Shaping a nanobody for an integrase arm-type DNA-binding domain

A surface made largely of loops is awkward to grip. Its exposed backbone and polar side chains are comfortable in water, and a binder must replace that water with well-aimed hydrogen bonds while covering whatever nonpolar surface is available. The target here is an integrase arm-type DNA-binding domain-containing protein from Rhodobacterales, possibly just one domain of it. All structures and outcomes below are computed, and none has been confirmed by experiment.

Target sequence: MPSLRLTRKSVDALPLTTAGQEFYRDDILRGFGVRVGTRSKVFFAEGQVDRQTKRVSIGRADVIAVDVARKRALGLLSAMAAGRDPSADRRALRS

Starting nanobody: QVQLVESGGGLVQAGGSLRLSCGASGTISSIIPMGWYRQASGKQRELVASIFSSGRANYADSVKGRFTISRDNAKNTVYLQMNSLKPEDTAVYYCKAHIIISDDVYPYWGQGTQVTVSS

Residues are numbered sequentially along each chain, with no antibody numbering scheme. Mutations are always in the nanobody, and target residues are identified as such. Each trial modifies the current lead, initially the starting nanobody, which has no reliably modelled position on the target.

Trial 1. What is the consequence of I32D + P33Q + F52M + S54R for target engagement?

Prediction: Probably weaker engagement. CDR1 becomes more polar, while CDR2 loses an aromatic ring and gains a positive charge. Neither design docks convincingly, so contacts cannot explain the drop.

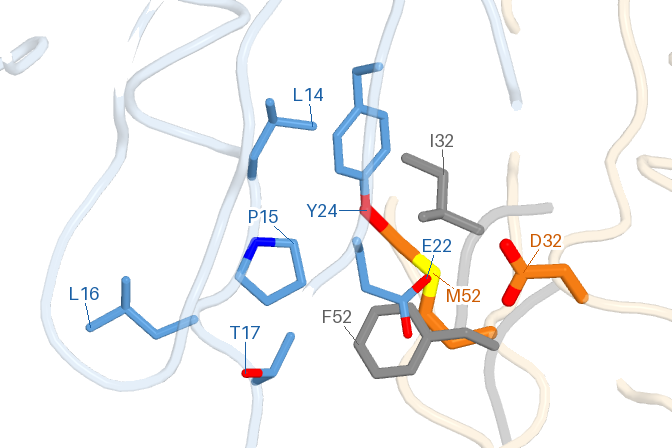
F52M and I32D near target P15, E22 and Y24, with old side chains gray, new ones orange and target residues blue. The close-ups each come from a single predicted structure, whose polar contacts are dashed; the text counts only contacts that most of the models share.

Trial 2. Can the D103A variant out-bind the current lead?

Prediction: No, it ties. Removing this CDR3 carboxylate leaves the placement uncertain, and the mutation is not kept.

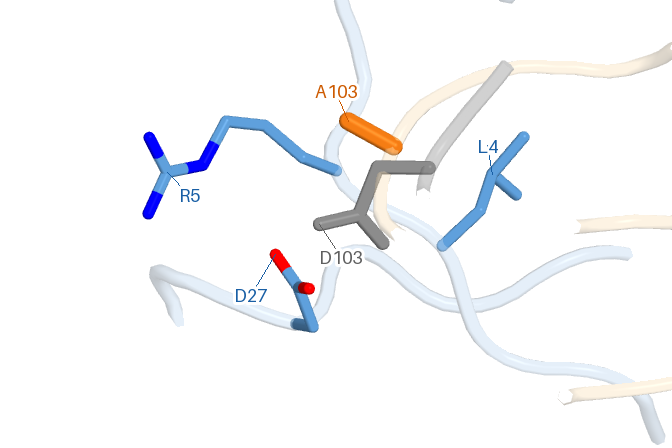
D103A with target L4, R5 and D27.

Trial 3. What happens to binding in the S54R + R56K + V105T variant?

Prediction: It likely goes down. CDR2 gains positive charge and a CDR3 valine turns polar, but there is no dependable interface from which to read a cause.

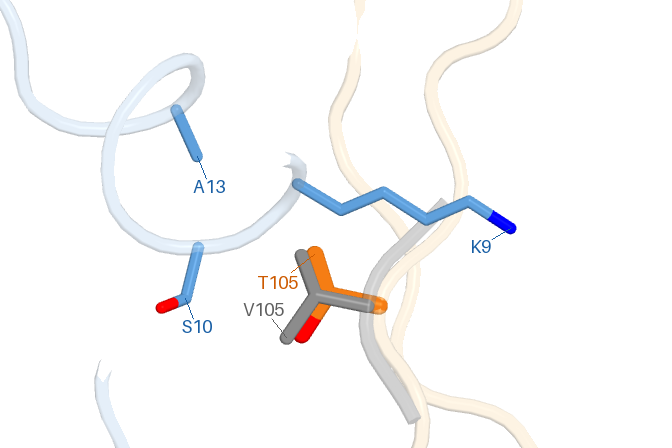
V105T near target K9, S10 and A13, with the old binder overlaid on the new pose.

Trial 4. How does F52Y + N58S + I100T affect target engagement?

Prediction: It probably weakens. Each mutation introduces a hydroxyl, two in CDR2 and one in CDR3, and none finds a trustworthy partner.

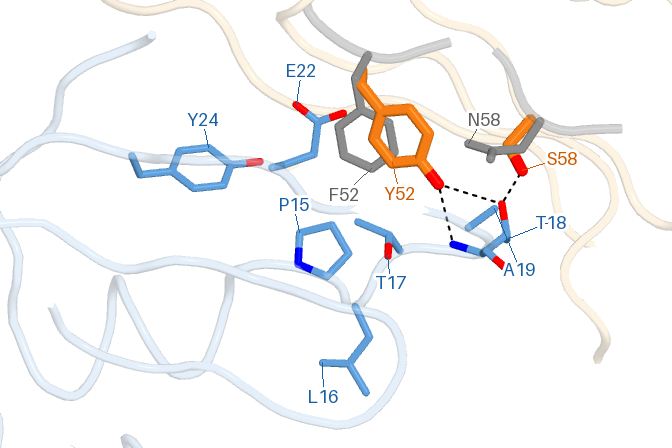
F52Y and N58S beside target P15 to A19, E22 and Y24.

Trial 5. Can the R56Q + N58S + H98V variant out-bind the current lead?

Prediction: No, it ties, although an interface emerges. In CDR2, Q56 lies against target G20 and hydrogen-bonds to target E22 and the A19 backbone, while S58 bonds to target T18. In CDR3, V98 rests on target P15. These contacts bring no clear advantage, and the starting design stays.

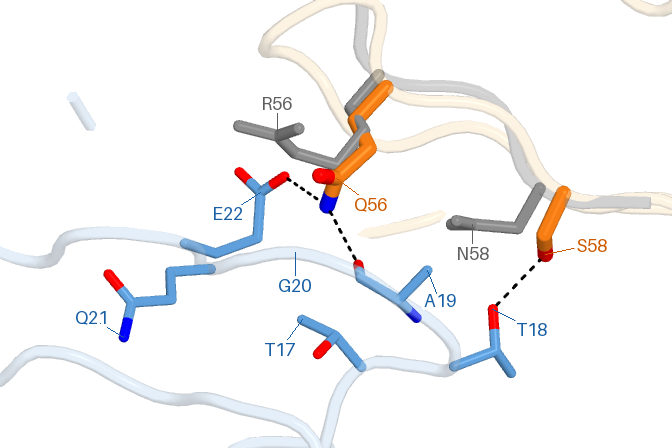
R56Q and N58S beside target T17 to E22.

Trial 6. What happens to binding in the F52V + S53E + H98W variant?

Prediction: It likely goes down. CDR2 loses bulk and gains an acid, and CDR3 gains a large indole. The docking is too doubtful to blame any one of them.

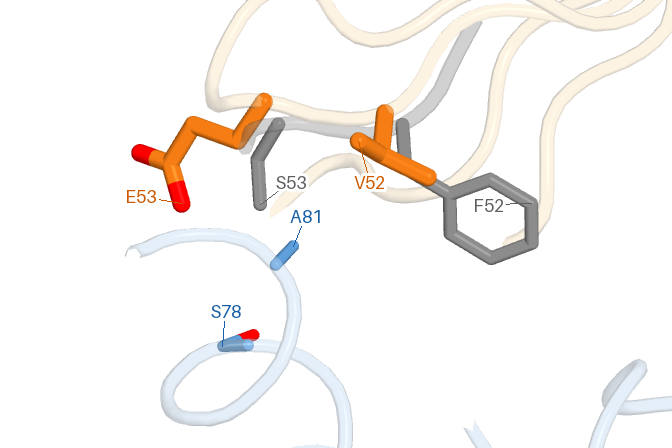
F52V and S53E near target S78 and A81, with the old binder overlaid on the new pose.

Trial 7. What does R56L + N58M + V105E do to target engagement?

Prediction: It probably weakens it. Two CDR2 side chains give up their polar tips and CDR3 gains a charge, again without interpretable contacts.

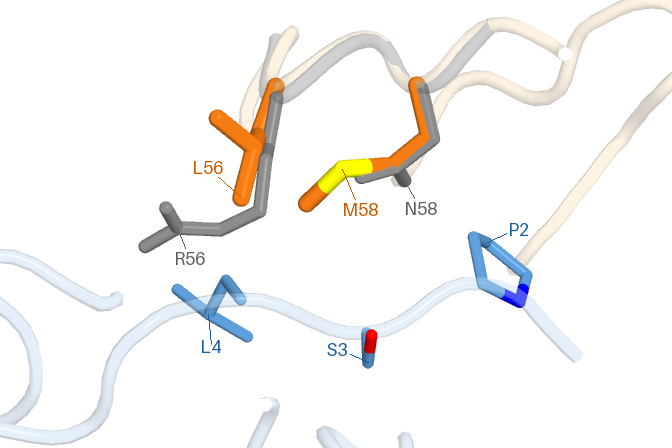
N58M and R56L near target P2, S3 and L4, with the old binder overlaid on the new pose.

Trial 8. Can the Y106E variant out-bind the current lead?

Prediction: No, it ties. The new CDR3 glutamate finds no lasting partner on the target and is not carried forward.

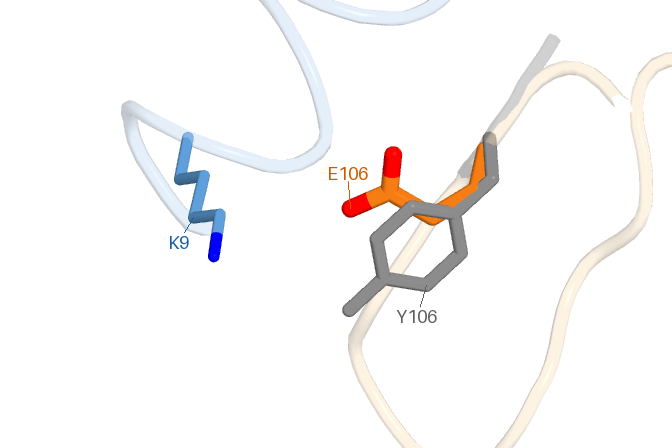
Y106E with target K9.

Trial 9. What happens to binding in the F52P + S54G + R56G + V105I variant?

Prediction: It likely goes down. A proline and two glycines strip side chains from CDR2 and could reshape it, while CDR3 gains a little bulk. With the placement unresolved, the cause remains open.

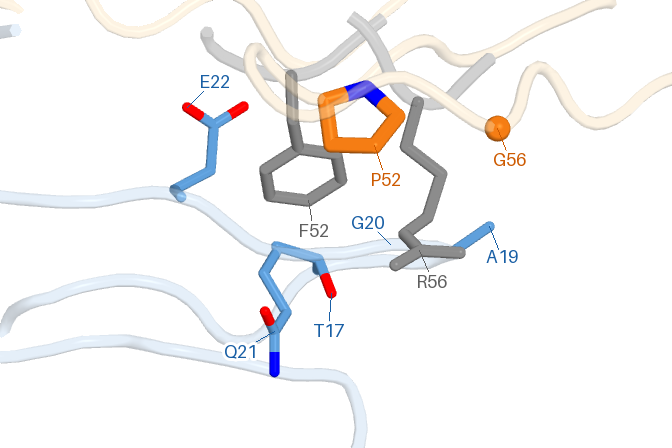
F52P and R56G near target T17 and A19 to E22, with the old binder overlaid on the new pose.

Trial 10. What is the consequence of S54H + R56N + N58L + H98I for target engagement?

Prediction: Probably weaker engagement. CDR2 loses its arginine, and positions 58 and 98 become aliphatic. No credible complex forms to show why this hurts.

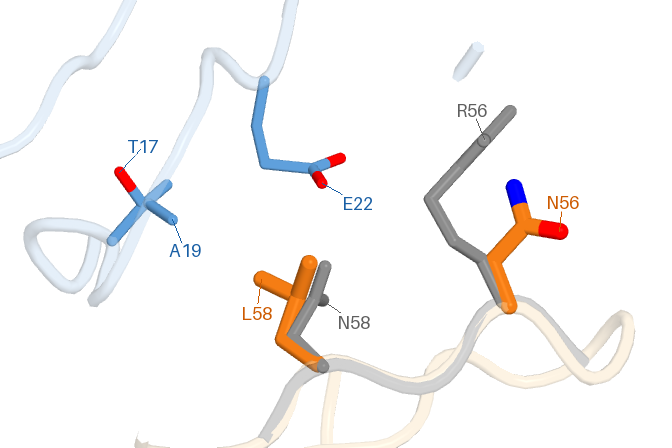
R56N and N58L near target T17, A19 and E22, with the old binder overlaid on the new pose.

Trial 11. Can the F52N variant out-bind the current lead?

Prediction: Yes, it can. Exchanging a CDR2 ring for a small amide yields a defined complex. N52 only grazes target A19 to E22, so the benefit may lie in letting its neighbors settle: S50 hydrogen-bonds to target T18, and S53 to target E22. This variant becomes the current lead.

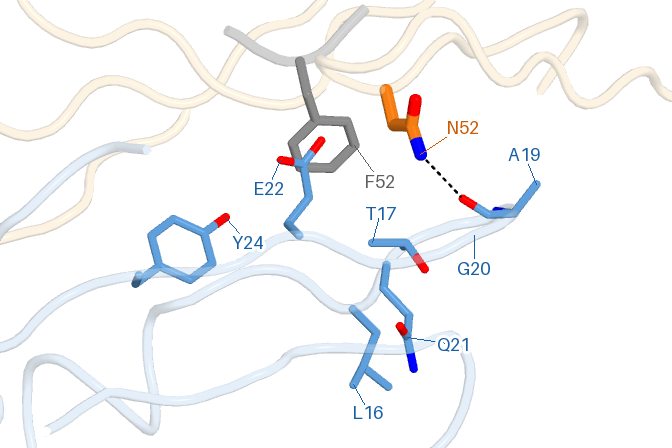
F52N beside target L16, T17, A19 to E22 and Y24.

Trial 12. What happens to binding in the I32F variant?

Prediction: It likely goes down. In CDR1, I32 spans a nonpolar patch formed by target P2, P15 and Y24. Phenylalanine keeps P2 and Y24 but loses P15, which suggests that the compact, branched side chain fits better than a flat ring.

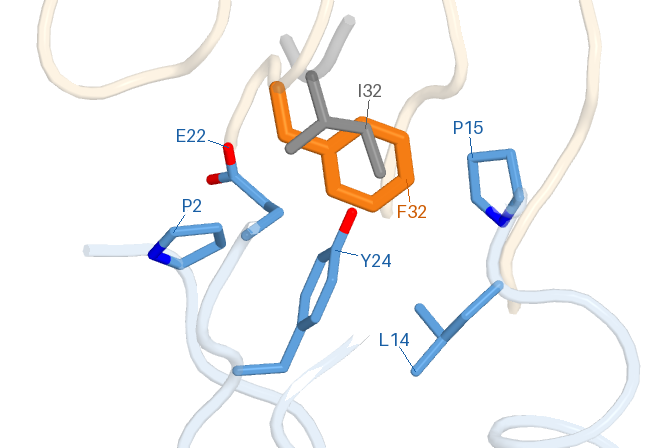
I32F with target P2, P15 and Y24.

Trial 13. How does I32G + N52F + A57P + D104N affect target engagement?

Prediction: It probably weakens, and the docking becomes uncertain again. Glycine removes the side chain covering the nonpolar patch, and D104N removes the CDR3 charge that pairs with target K9. In CDR2, N52 and A57 have only glancing contacts to lose. The first two losses are plausible causes, but neither is tested alone.

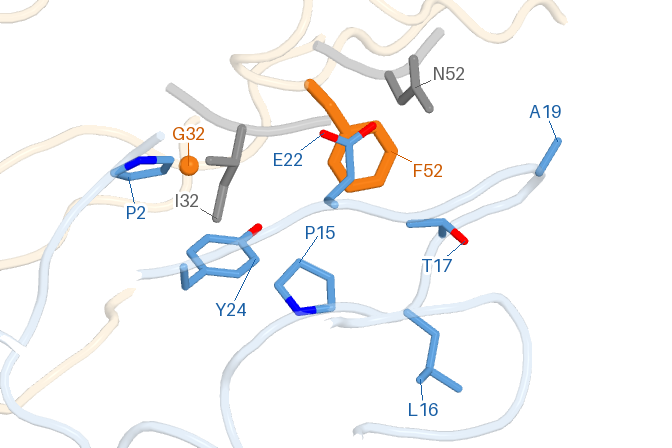
N52F and I32G near target P2, P15, T17, E22 and Y24.

Trial 14. Can the S30R + N52F + N58E + D103G variant out-bind the current lead?

Prediction: Yes, it can. Where N58 simply leans on target T18 and A19, E58 contacts target T17 and T18 and hydrogen-bonds to the T18 side chain and the backbone of T18, A19 and G20. A carboxylate is well suited to gathering backbone NH groups in a turn. The restored F52 lies against target T17 and E22, so asparagine is not essential there. Target E22 exchanges its bonds to S53 for a hydrogen bond with S54 and a salt bridge with R56, and S50 releases target T18.

In CDR3, D103G gives up a bond to the target R5 backbone but removes an acid close to target D27, possibly easing repulsion. In CDR1, R30 has no persistent contact, where serine brushed target P2. The credit cannot be divided, and all four mutations enter the current lead.

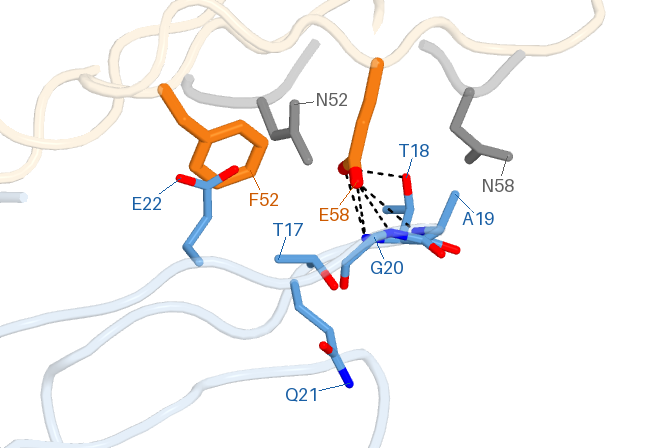
N58E and N52F beside target T17 to E22.

Trial 15. What happens to binding in the S29D variant?

Prediction: It likely stays put. Neither serine nor aspartate at this CDR1 position holds on to the target, and the current lead is unchanged.

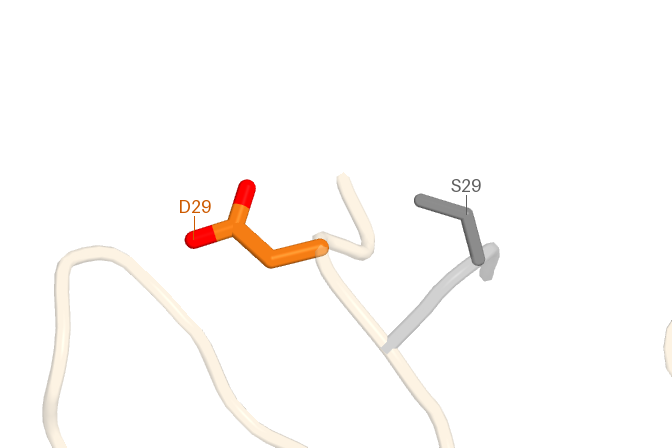
S29D, with the old binder overlaid on the new pose and no target residue close enough to draw.

Trial 16. What does E58H do to target engagement?

Prediction: It probably weakens it. Histidine still touches and hydrogen-bonds to target T18, but loses the contact with target T17 and the backbone bonds to T18, A19 and G20. An imidazole apparently cannot reproduce the carboxylate's hold on this loop.

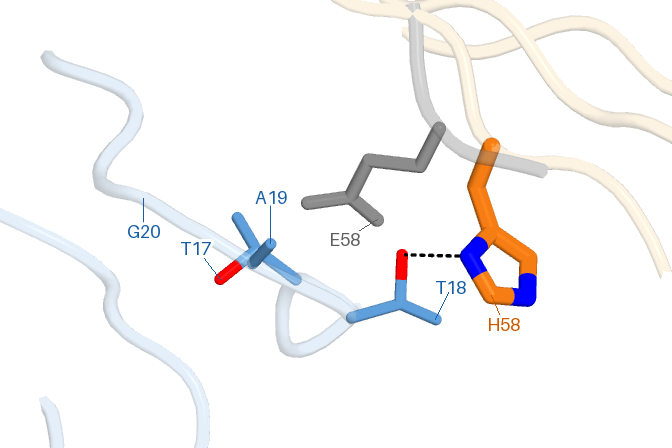
E58H beside target T17 to G20.

Trial 17. Can the S29D + P33N + H98Y variant out-bind the current lead?

Prediction: Yes, by a wide margin. Y98 in CDR3 takes over the histidine's contact with target P15, while N33 in CDR1 only skims that residue, which P33 pressed against. R56 gains a bond to the target A19 backbone, and E58 loses its bond to target G20.

D29 still has no stable contact and made no clear difference alone, so the gain probably comes from positions 33 and 98. Tyrosine rings stack well against proline, and replacing P33 may let CDR1 adjust, but these modest contact changes do not fully explain so large an effect. All three mutations are kept.

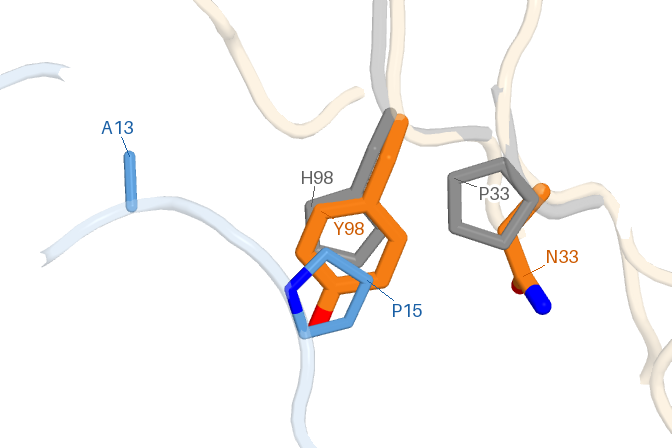
H98Y and P33N with target A13 and P15.

Trial 18. What happens to binding in the F52Y + Y98K + G103D variant?

Prediction: It likely goes down sharply, and the complex is no longer well defined. F52Y adds a hydroxyl to the ring beside target T17 and E22. Y98K replaces the ring on target P15 with a flexible, charged chain. G103D puts an acid back near target D27, at a position whose backbone now bonds to that of target R5. Any of these could contribute.

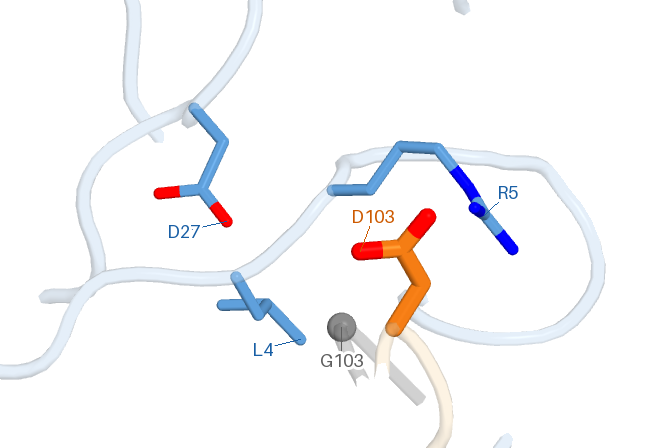
G103D near target L4, R5 and D27, with the variant overlaid on the earlier design's pose.

Trial 19. What is the consequence of E58N for target engagement?

Prediction: Probably weaker engagement. Asparagine keeps the contacts with target T17 and T18, including the T18 hydrogen bonds, but its other backbone bond shifts from target A19 to L16. New contacts from N33 and F52 to target P15, and from R56 to target E22, do not compensate. Like histidine, the shorter, neutral amide misses target A19, suggesting that glutamate's reach and charge matter.

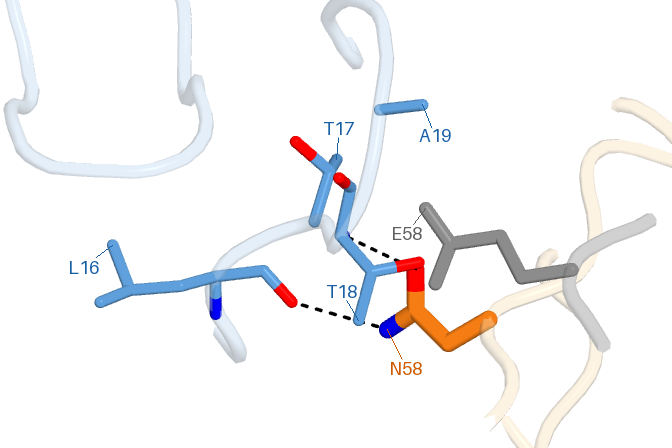
E58N beside target L16 to A19.

The best design overall comes from trial 17 and carries S29D + S30R + P33N + N58E + H98Y + D103G. It is predicted to bind far better than the start, through a confidently modelled interface.

Final nanobody: QVQLVESGGGLVQAGGSLRLSCGASGTIDRIINMGWYRQASGKQRELVASIFSSGRAEYADSVKGRFTISRDNAKNTVYLQMNSLKPEDTAVYYCKAYIIISGDVYPYWGQGTQVTVSS

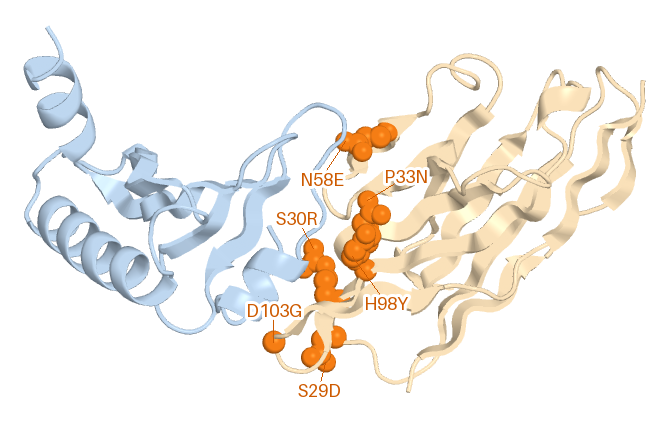
The final complex, with the target pale blue, the nanobody pale orange and side chains that differ from the start as orange spheres.

For this target, the predictions favor a polar grip on one loop with nonpolar cover beside it. In CDR2, glutamate at 58 holds the target T18 and A19 backbone, a hydroxyl at 54 and an arginine at 56 meet target E22, and F52 lies across target T17 and E22. The nonpolar cover comes from a branched I32 on target P2 and Y24, an aromatic Y98 on target P15, and I100 and V105 on target L4 and A13, with R30 also resting on target P2. At the CDR3 tip, G103 pairs backbone to backbone with target R5, and the acidic D104 forms a salt bridge to it.

Single mutations give the clearest warnings: the predictions disfavor phenylalanine at 32 and histidine or asparagine at 58. More tentatively, they argue against emptying position 32, neutralizing 104, placing lysine at 98 or restoring the acid at 103, since those mutations fare badly only in combination with others.